A phenylalanine projects from a helix of the target, a BlaI/MecI/CopY family transcriptional regulator from Lactobacillaceae, with valine, isoleucine and leucine side chains around it. An 87-residue minibinder is modelled against this surface. Every structure and every verdict on binding here comes from computation, and none from experiment.

Target sequence: MLDHEVKDNCIGCVTNAEYEILRIIWHYPGISTKDIYQAIRRRQTWRPSTVKTLLFRLVSKSLVTKDTYYHQAHYYAQYSESIVVSVFIQRLLSRRETLSPEEFLVLVEANLQEGQTDDGELKINEKN

Starting binder: MEKKEQALSQLDEVLELLKDNKSPNGKEAKRTIRSLKRKIEANKPRKWGFLHDLGMILTNVLDADDPKAQEMIDIVTKMIFSVLKLN

Modelled complex:
């Protein structure tokens, strides 16, 4: 097994591959395995077995829940994108001591409140 | 916008620092940077997706074992703080 380069778990709970699956589930809550595979094929050359493995990992991490009805598995995200990414960034910055946990929580609360009022778009029109 | 141009310039600076890095982490960082630049140039990257991409760039820079890592870390961390509005 590779060293630090492969151990995404050391810096957060969600690998880049798992994040790509989560993006689909956030956009389409309750999506089936088949439809996830069809959506992913537009961006990646992953086999169906790879998608199933990533879904298994996400369920095992309690980031996604699986519910079976109408003869198909359906997937729901347990946490919002803002929460998942905030935890990822917090862990990364806290391990480097760049930002205290308390300072990070204040910043996250401010950004979540702004996200609730204008969450669909990055605000990059601020002055210097 | 001035913030857009600043972000593109910062990403180009990290790309330049990584130009000779052939490690898997260095290659992945460059791939992620180029993808993020395309999202910025195409207009209106989503805030949390942008932050996730920056976090992945930082992760790969940390793991690339590059002698210029601290410069790249400083740039990407500053970008993250700018998006989170922590000056």
């Amino acid at each position: 097994m590779l060293d630090h380069e492969v151990k995404d778990n050391c810096i957060g709970c969600v690998t880049n591959a798992e994040y790509e699956i989560l993006r689909i589930i956030w956009h389409y809550p309750g999506i089936s395995t088949k439809d996830i595979y069809q959506a992913i094929r537009r961006r990646q050359t992953w086999r169906p077995s790879t998608v199933k493995t990533l879904l298994f990992r996400l369920v095992s991490k309690s980031l996604v829940t699986k519910d079976t009805y109408y003869h198909q598995a359906h997937y729901y995200a347990q946490y919002s994108e803002s929460i998942v990414v905030s935890v990822f960034i917090q862990r990364l910055l806290s391990r480097r001591e760049t930002l205290s946990p308390e300072e990070f929580l204040v910043l996250v609360e401010a950004n979540l409140q702004e996200g609730q009022t204008d969450d669909g778009e990055l605000k990059i029109n601020e002055k210097n | 916008m001035e913030k857009k141009e600043q972000a593109l310039s910062q990403l180009d600076e990290v790309l330049e620092l990584l130009k000779d890095n052939k490690s898997p982490n260095g290659k992945e960082a460059k791939r992620t940077i180029r993808s993020l630049k395309r999202k910025i140039e195409a207009n209106k990257p989503r805030k949390w997706g942008f932050l996730h991409d920056l976090g992945m760039i930082l992760t790969n820079v940390l793991d690339a074992d590059d002698p210029k890592a601290q410069e790249m870390i400083d740039i990407v961390t500053k970008m993250i703080f700018s998006v989170l509005k922590l000056n």

The starting binder meets the target mainly through its third and fourth helices. Each mutant is made from the running best, initially this design, and compared with it.

Q: Binder loop residue Glu2 has no steady hold on the target, while Pro45, in another loop, rests against target Leu122 and shares a backbone hydrogen bond with it. What does Glu2Thr/Pro45Val do?

A: The mutant is a better predicted binder and becomes the running best. Neither new residue keeps a steady target contact in this model, so the contacts do not explain the gain, and neither swap can be credited alone.

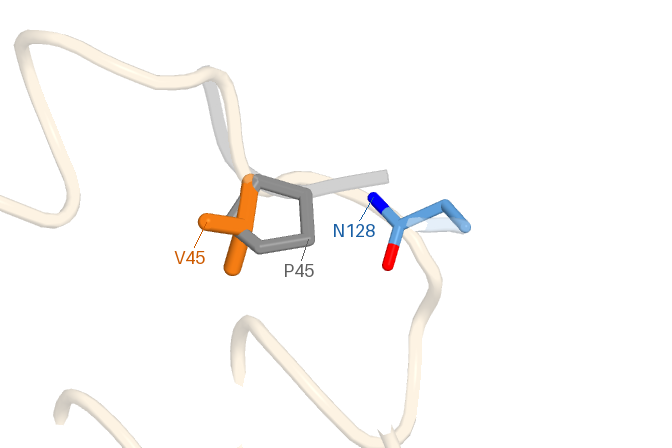
Pro45Val near target Asn128, with the old binder laid onto the new pose; in close-ups the old side chain is gray, the new one orange and target residues blue. In every panel, a dashed line is a polar contact in that particular model; the description keeps to bonds found in a majority of the models.

Q: What about Leu86Met, in the binder's end loop, where leucine now only grazes target Ile124?

A: Predicted binding is about the same, and leucine stays. Methionine lies against target Leu122, apparently an even trade between hydrophobic side chains.

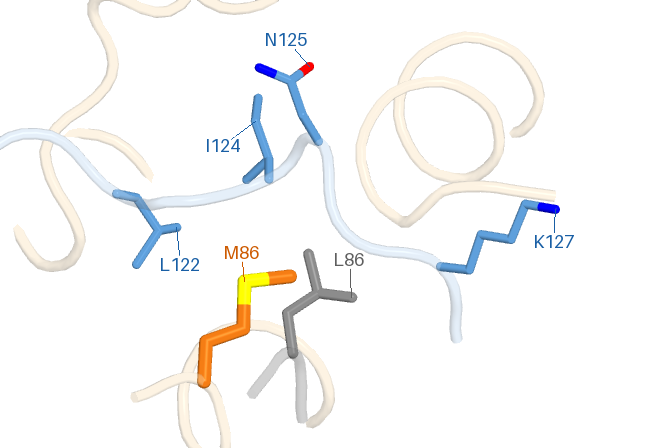
Leu86Met with target Leu122, Ile124, Asn125 and Lys127.

Q: Thr59, on binder helix 3, just brushes target Phe88 and Leu92. How does Thr59Glu fare?

A: The modelled interface improves, and the swap is carried forward. Glutamate packs against target Leu92. Its longer side chain probably offers the leucine some carbon surface, while its charge may suit the nearby target arginines, although it makes no salt bridge in the model.

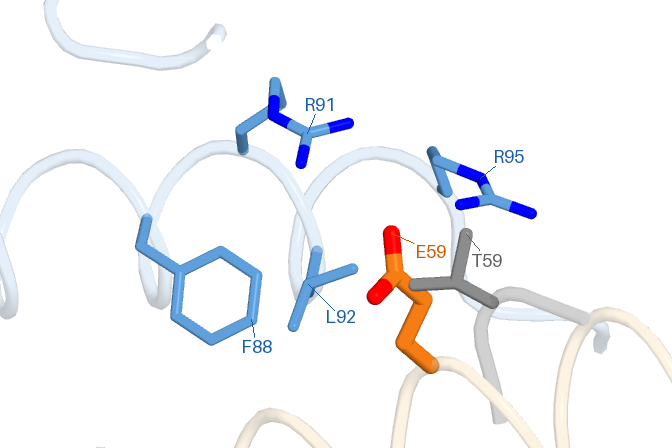
Thr59Glu with target Phe88, Arg91, Leu92 and Arg95.

Q: His52 on binder helix 3 sits against target Tyr19, Val85 and Phe88, and Ile73 on helix 4 currently has no steady partner. What follows from His52Tyr/Ile73Leu?

A: The modelled interface holds level, so neither swap is kept. Tyrosine retains the histidine's contacts, packs against target Asn16 and hydrogen-bonds to the backbone of target Val14 and Asn16. Target Arg96 gains packing from the new leucine, a salt bridge from binder Asp74 and a hydrogen bond from binder Thr77. The added polar bonds may only repay the cost of stripping water from those groups.

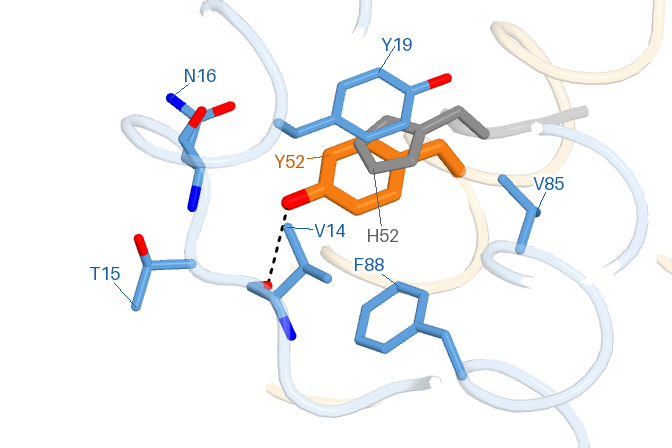
His52Tyr with target Val14, Asn16, Tyr19, Val85 and Phe88.

Q: Ile80, on binder helix 4, leans on target Ile89. What happens with Ile80Tyr?

A: This mutant is predicted to bind far more weakly and is dropped. It cannot be placed on the target with confidence. A plausible reading is that a large ring tipped with a hydroxyl does not fit a space suited to isoleucine.

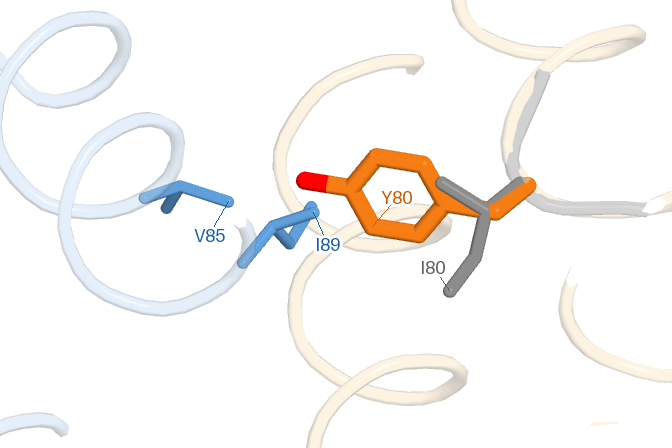
Ile80Tyr, laid onto the earlier design's pose, with target Val85 and Ile89.

Q: Target Ile89 also touches Leu51 of binder helix 3. What does Leu51Tyr bring?

A: It gives a much poorer predicted binder, and leucine is retained. No reliable pose emerges, so there are no new contacts to read. Tyrosine may be too bulky or too polar for this aliphatic contact.

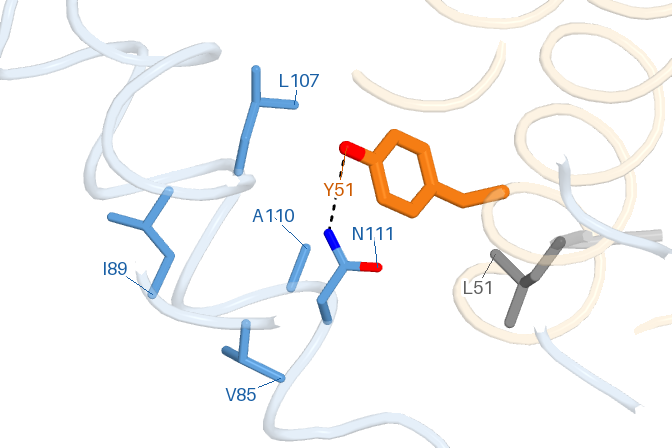
Leu51Tyr with target Val85, Ile89, Leu107, Ala110 and Asn111.

Q: Lys47, at the start of binder helix 3, lies along target Leu122. How does Lys47Thr compare?

A: The modelled interface deteriorates, so lysine stays. Threonine hydrogen-bonds to the backbone of target Glu121 and Leu122, and binder Phe81 picks up target Leu99. However, binder Thr2 leaves target Asn125, and binder Lys3 loses its backbone hydrogen bond and salt bridge with target Glu126. The short side chain may draw the target's tail into a position that costs more than it gains.

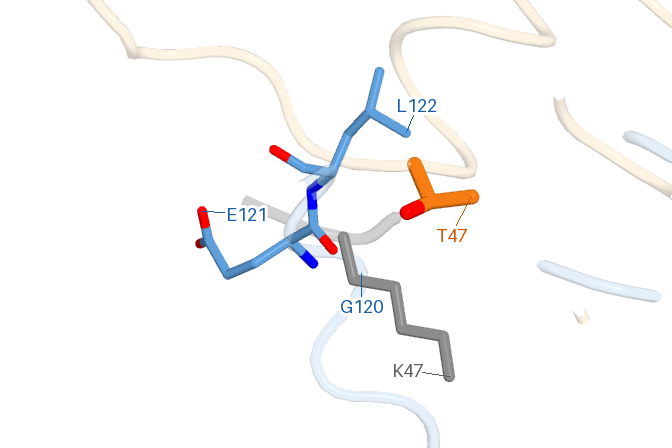
Lys47Thr with target Gly120, Glu121 and Leu122.

Q: The binder's N-terminal Met1 hydrogen-bonds through its backbone to target Asn128, and its Leu51 meets target Ile89. What is the effect of Met1Arg/Leu51Lys?

A: Far weaker binding is predicted, and both swaps are discarded. The complex has no trustworthy pose. Putting a lysine charge against an isoleucine is the likelier cause, but this pair cannot separate the two swaps.

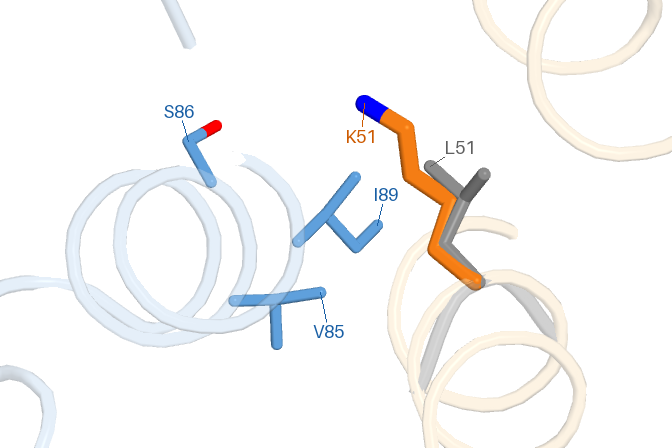
Leu51Lys, laid onto the earlier design's pose, with target Val85, Ser86 and Ile89.

Q: On binder helix 3, Leu51 contacts target Ile89 and Glu59 contacts target Leu92. What comes of Leu51Met/Glu59Met?

A: The result is a far poorer predicted binder, which is set aside. The model finds no convincing placement. Every replacement of binder Leu51 so far has accompanied a large loss, suggesting that leucine's shape matters as well as its hydrophobicity, though removing the glutamate may also contribute here.

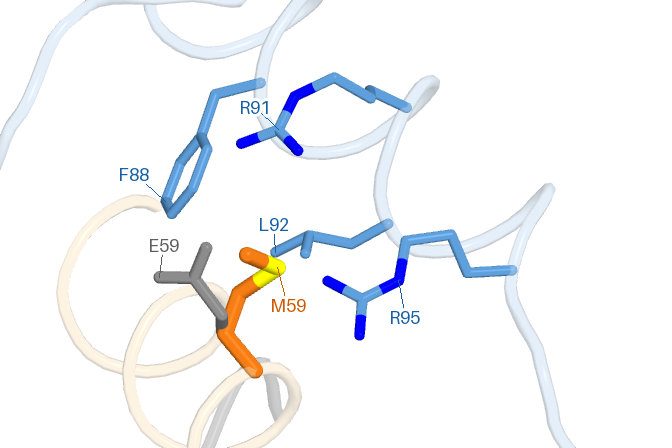
Glu59Met, laid onto the earlier design's pose, with target Phe88, Arg91, Leu92 and Arg95.

Q: Ala7, on binder helix 1, makes no lasting target contact. What does Ala7Tyr change?

A: The mutant is predicted to bind more tightly and takes over as the running best. Tyrosine itself only skims target Ile124. Elsewhere, binder Asn43 and Lys47 gain hydrogen bonds to target Asn125 and Asn111 respectively, and binder Lys3 trades its salt bridge with target Glu126 for packing against target Asn128. Binder Phe50 and Leu62 lose contacts. The benefit may be indirect, arising from how the target's tail settles.

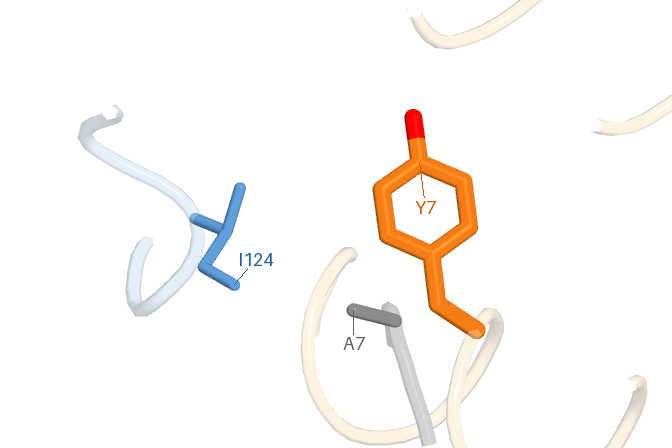
Ala7Tyr with target Ile124.

Q: Binder Ile80 now packs against both Ile89 and Phe104 of the target. How does Ile80Lys do?

A: The modelled interface deteriorates sharply, and isoleucine remains. No dependable pose is found. Burying a charge among these side chains would be costly, and together with the tyrosine result this suggests a need for a compact, nonpolar residue.

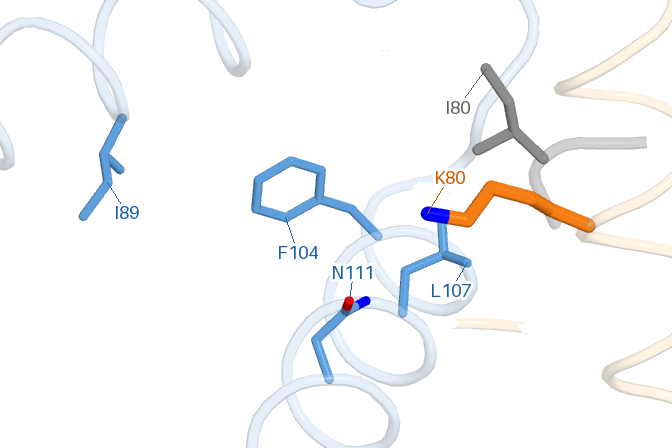
Ile80Lys with target Ile89, Phe104, Leu107 and Asn111.

Q: Lys3 on binder helix 1 touches target Ile124 and Asn128. Binder loop residue Arg46 forms a salt bridge with target Glu81 but lies near the like charge of target Arg23. What does Lys3Leu/Arg46Lys yield?

A: It is a poorer predicted binder and is not kept. Leucine holds only target Ile124, while the new lysine moves to target Asp119 and hydrogen-bonds to its backbone. Some packing is gained elsewhere, but binder Ile80 and Phe81 both lose target Phe104, and binder Lys47 loses its bond to target Asn111. Those losses may account for the decline, though this mutant alone cannot assign it to either swap.

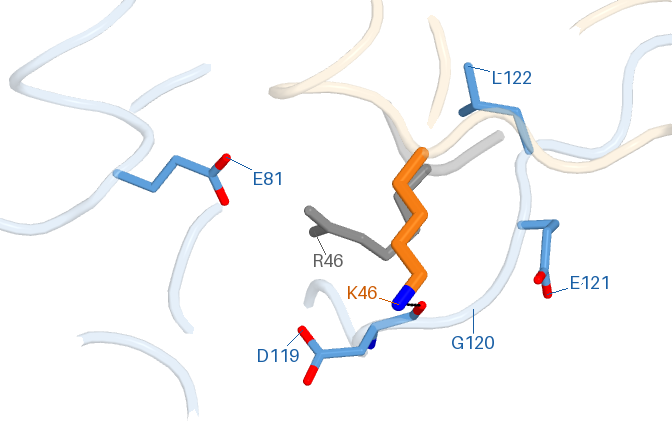
Arg46Lys in the double mutant, with target Glu81, Asp119, Glu121 and Leu122.

Q: And Arg46Lys alone, replacing the same arginine near target Glu81 and Arg23?

A: Predicted binding is essentially unchanged, and arginine stays. Lysine rests against target Asp119 and Glu121, so the salt bridge appears replaceable. This points to Lys3Leu, alone or in combination, as the source of the preceding loss.

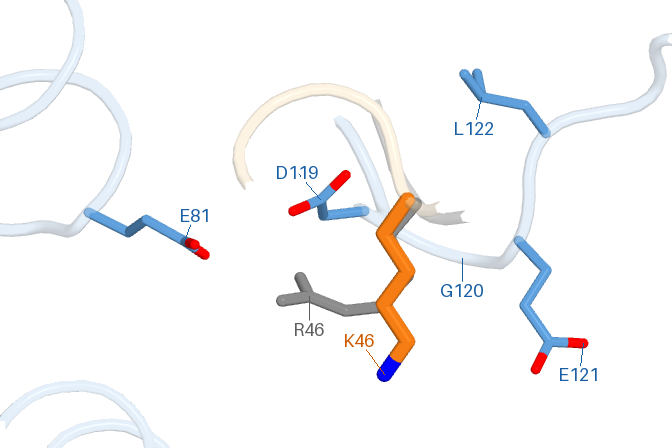
Arg46Lys alone, with target Glu81, Asp119, Glu121 and Leu122.

Q: In binder helix 3, Gly49 scarcely reaches target Tyr19 and Glu81, while Leu58 presses on target Leu92. Where does Gly49Ile/Leu58Gly land?

A: It is predicted to bind much more weakly, leaving the running best in place. Isoleucine packs against target Tyr19 and Arg23, but the new glycine hardly meets target Leu92. Binder Glu59 also loses that leucine, and binder Arg46 loses its salt bridge. Glycine may leave a hole and loosen the helix, or isoleucine may crowd the interface; neither effect is isolated.

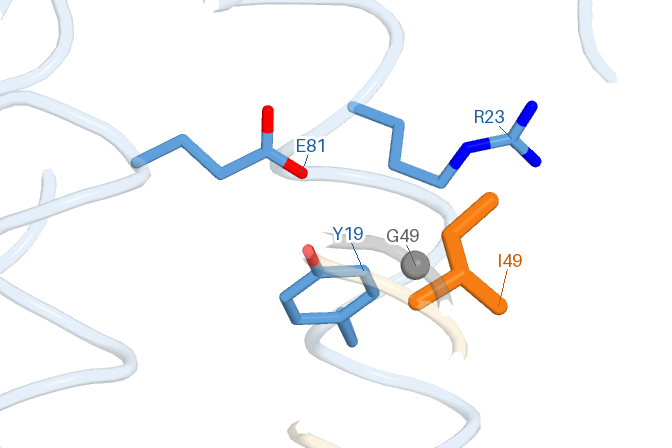
Gly49Ile with target Tyr19, Arg23 and Glu81.

Q: Ile40 on binder helix 2 lightly touches target Ile124, and binder Lys47 hydrogen-bonds to target Asn111 while lying on target Leu122. What about Ile40Leu/Lys47Arg?

A: The mutant is a comparable predicted binder, and neither swap is adopted. Leucine makes the same light contact. Arginine keeps target Leu122 and hydrogen-bonds to target Gln116 instead. Set beside the threonine result, this suggests that binder position 47 suits a long, positively charged side chain.

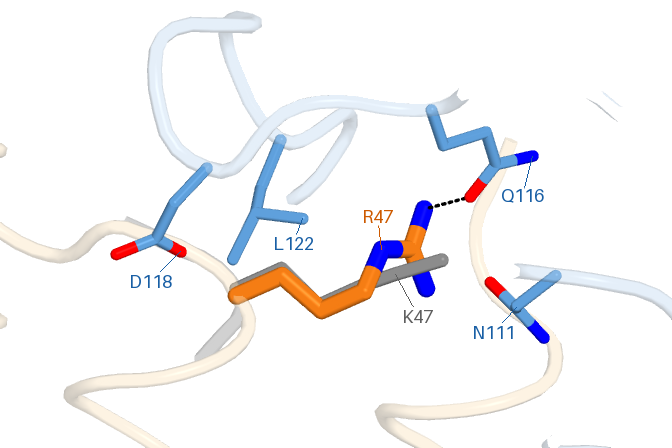
Lys47Arg with target Asn111, Gln116, Asp118 and Leu122.

Q: What does His52Val do to the binder helix 3 position that meets target Tyr19, Val85 and Phe88?

A: The modelled interface deteriorates greatly, and histidine is retained. Valine still touches target Tyr19 and Val85 but misses Phe88. Despite some new contacts nearby, binder Leu51 loses target Ile89 and binder Ile80 loses target Phe104. Since tyrosine is tolerated here, a ring's reach and flat face are probably what count.

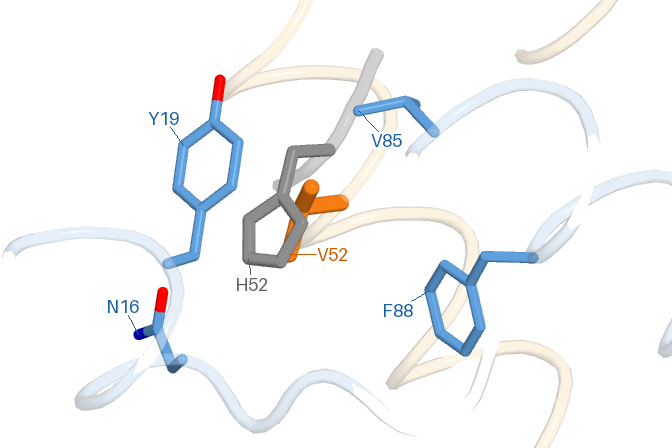
His52Val with target Asn16, Tyr19, Val85 and Phe88.

Q: Leu58 and Leu62, a turn apart on binder helix 3, both rest on target Leu92. How does Leu58Pro/Leu62Asp turn out?

A: A far poorer predicted binder results, and both leucines stay. Proline still contacts target Leu92, but aspartate only brushes target Arg95, which loses its salt bridge with binder Asp63. Binder Leu51 and Glu59 lose their packing too. Proline may distort the helix, and aspartate removes hydrophobic surface, so either could be responsible.

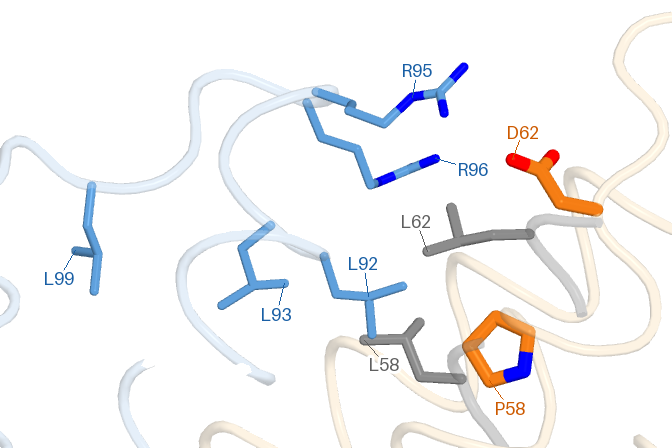
Leu58Pro/Leu62Asp with target Leu92, Leu93, Arg95, Arg96 and Leu99.

Q: Gln6, on binder helix 1, hydrogen-bonds to target Asn128. What is the outcome of Gln6Gly?

A: The mutant is predicted to bind more weakly and is left behind. Glycine has no steady target contact. Binder Ile80 and Phe81 come away from target Phe104, although some other packing appears. The missing hydrogen bond and glycine's low helix propensity are both plausible causes.

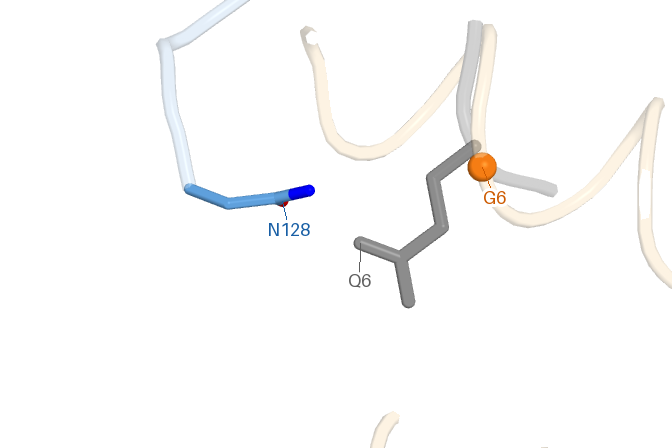
Gln6Gly with target Asn128.

Q: Binder Met1 bonds through its backbone to target Asn128, and Trp48 on binder helix 3 covers target Glu81, Ser82 and Val85. What happens with Met1Glu/Trp48His?

A: The modelled interface deteriorates severely, and neither swap is carried forward. No pose can be assigned with confidence. Histidine probably cannot replace tryptophan's broad surface, but the new charge at the binder's N-terminus may matter too.

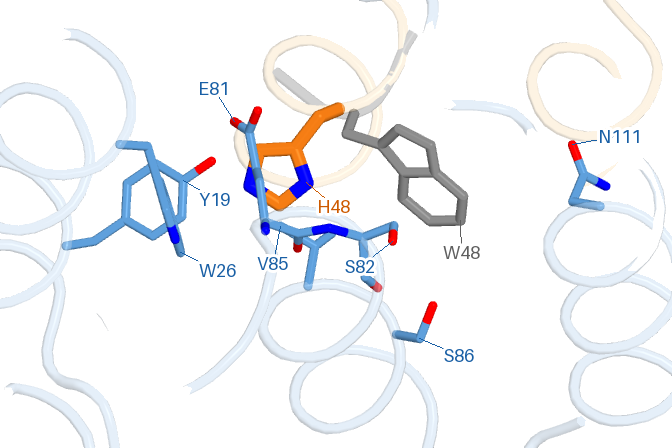
Trp48His, laid onto the earlier design's pose, with target residues including Tyr19, Glu81, Ser82 and Val85.

The overall best carries Glu2Thr/Ala7Tyr/Pro45Val/Thr59Glu. It is a far better predicted binder than the start, and its interface is modelled with confidence.

Final binder: MTKKEQYLSQLDEVLELLKDNKSPNGKEAKRTIRSLKRKIEANKVRKWGFLHDLGMILENVLDADDPKAQEMIDIVTKMIFSVLKLN

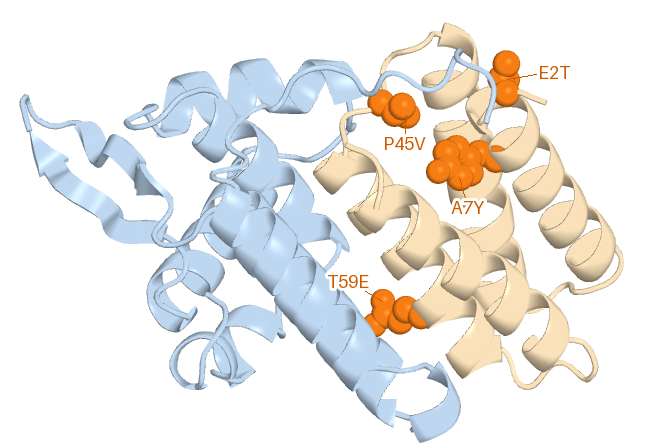
The whole final complex, with the target pale blue, the binder pale orange and the side chains that differ from the start as orange spheres.

The predictions favor a closely fitted hydrophobic core over target Val85, Phe88, Ile89 and Leu92. In the binder, that means keeping branched aliphatic residues at Leu51 and Ile80 and a ring at position 52, where histidine suffices. Binder Trp48, Leu58 and Leu62 also look worth preserving, though the evidence comes from paired swaps. Binder Phe81 and Leu84, never varied, extend the modelled core onto target Phe104 and Leu107.

Around that core, the predictions favor a binder with glutamate at 59, a long basic side chain at 47, and arginine or lysine at 46. Along the target's C-terminal tail they favor binder Lys3, Gln6 and Tyr7, with Thr2 and Val45 supported only as a pair. They disfavor charges or tyrosine rings against target Ile89, shorter side chains at binder positions 47 and 52, and probably glycine or proline in place of helical residues that touch the target.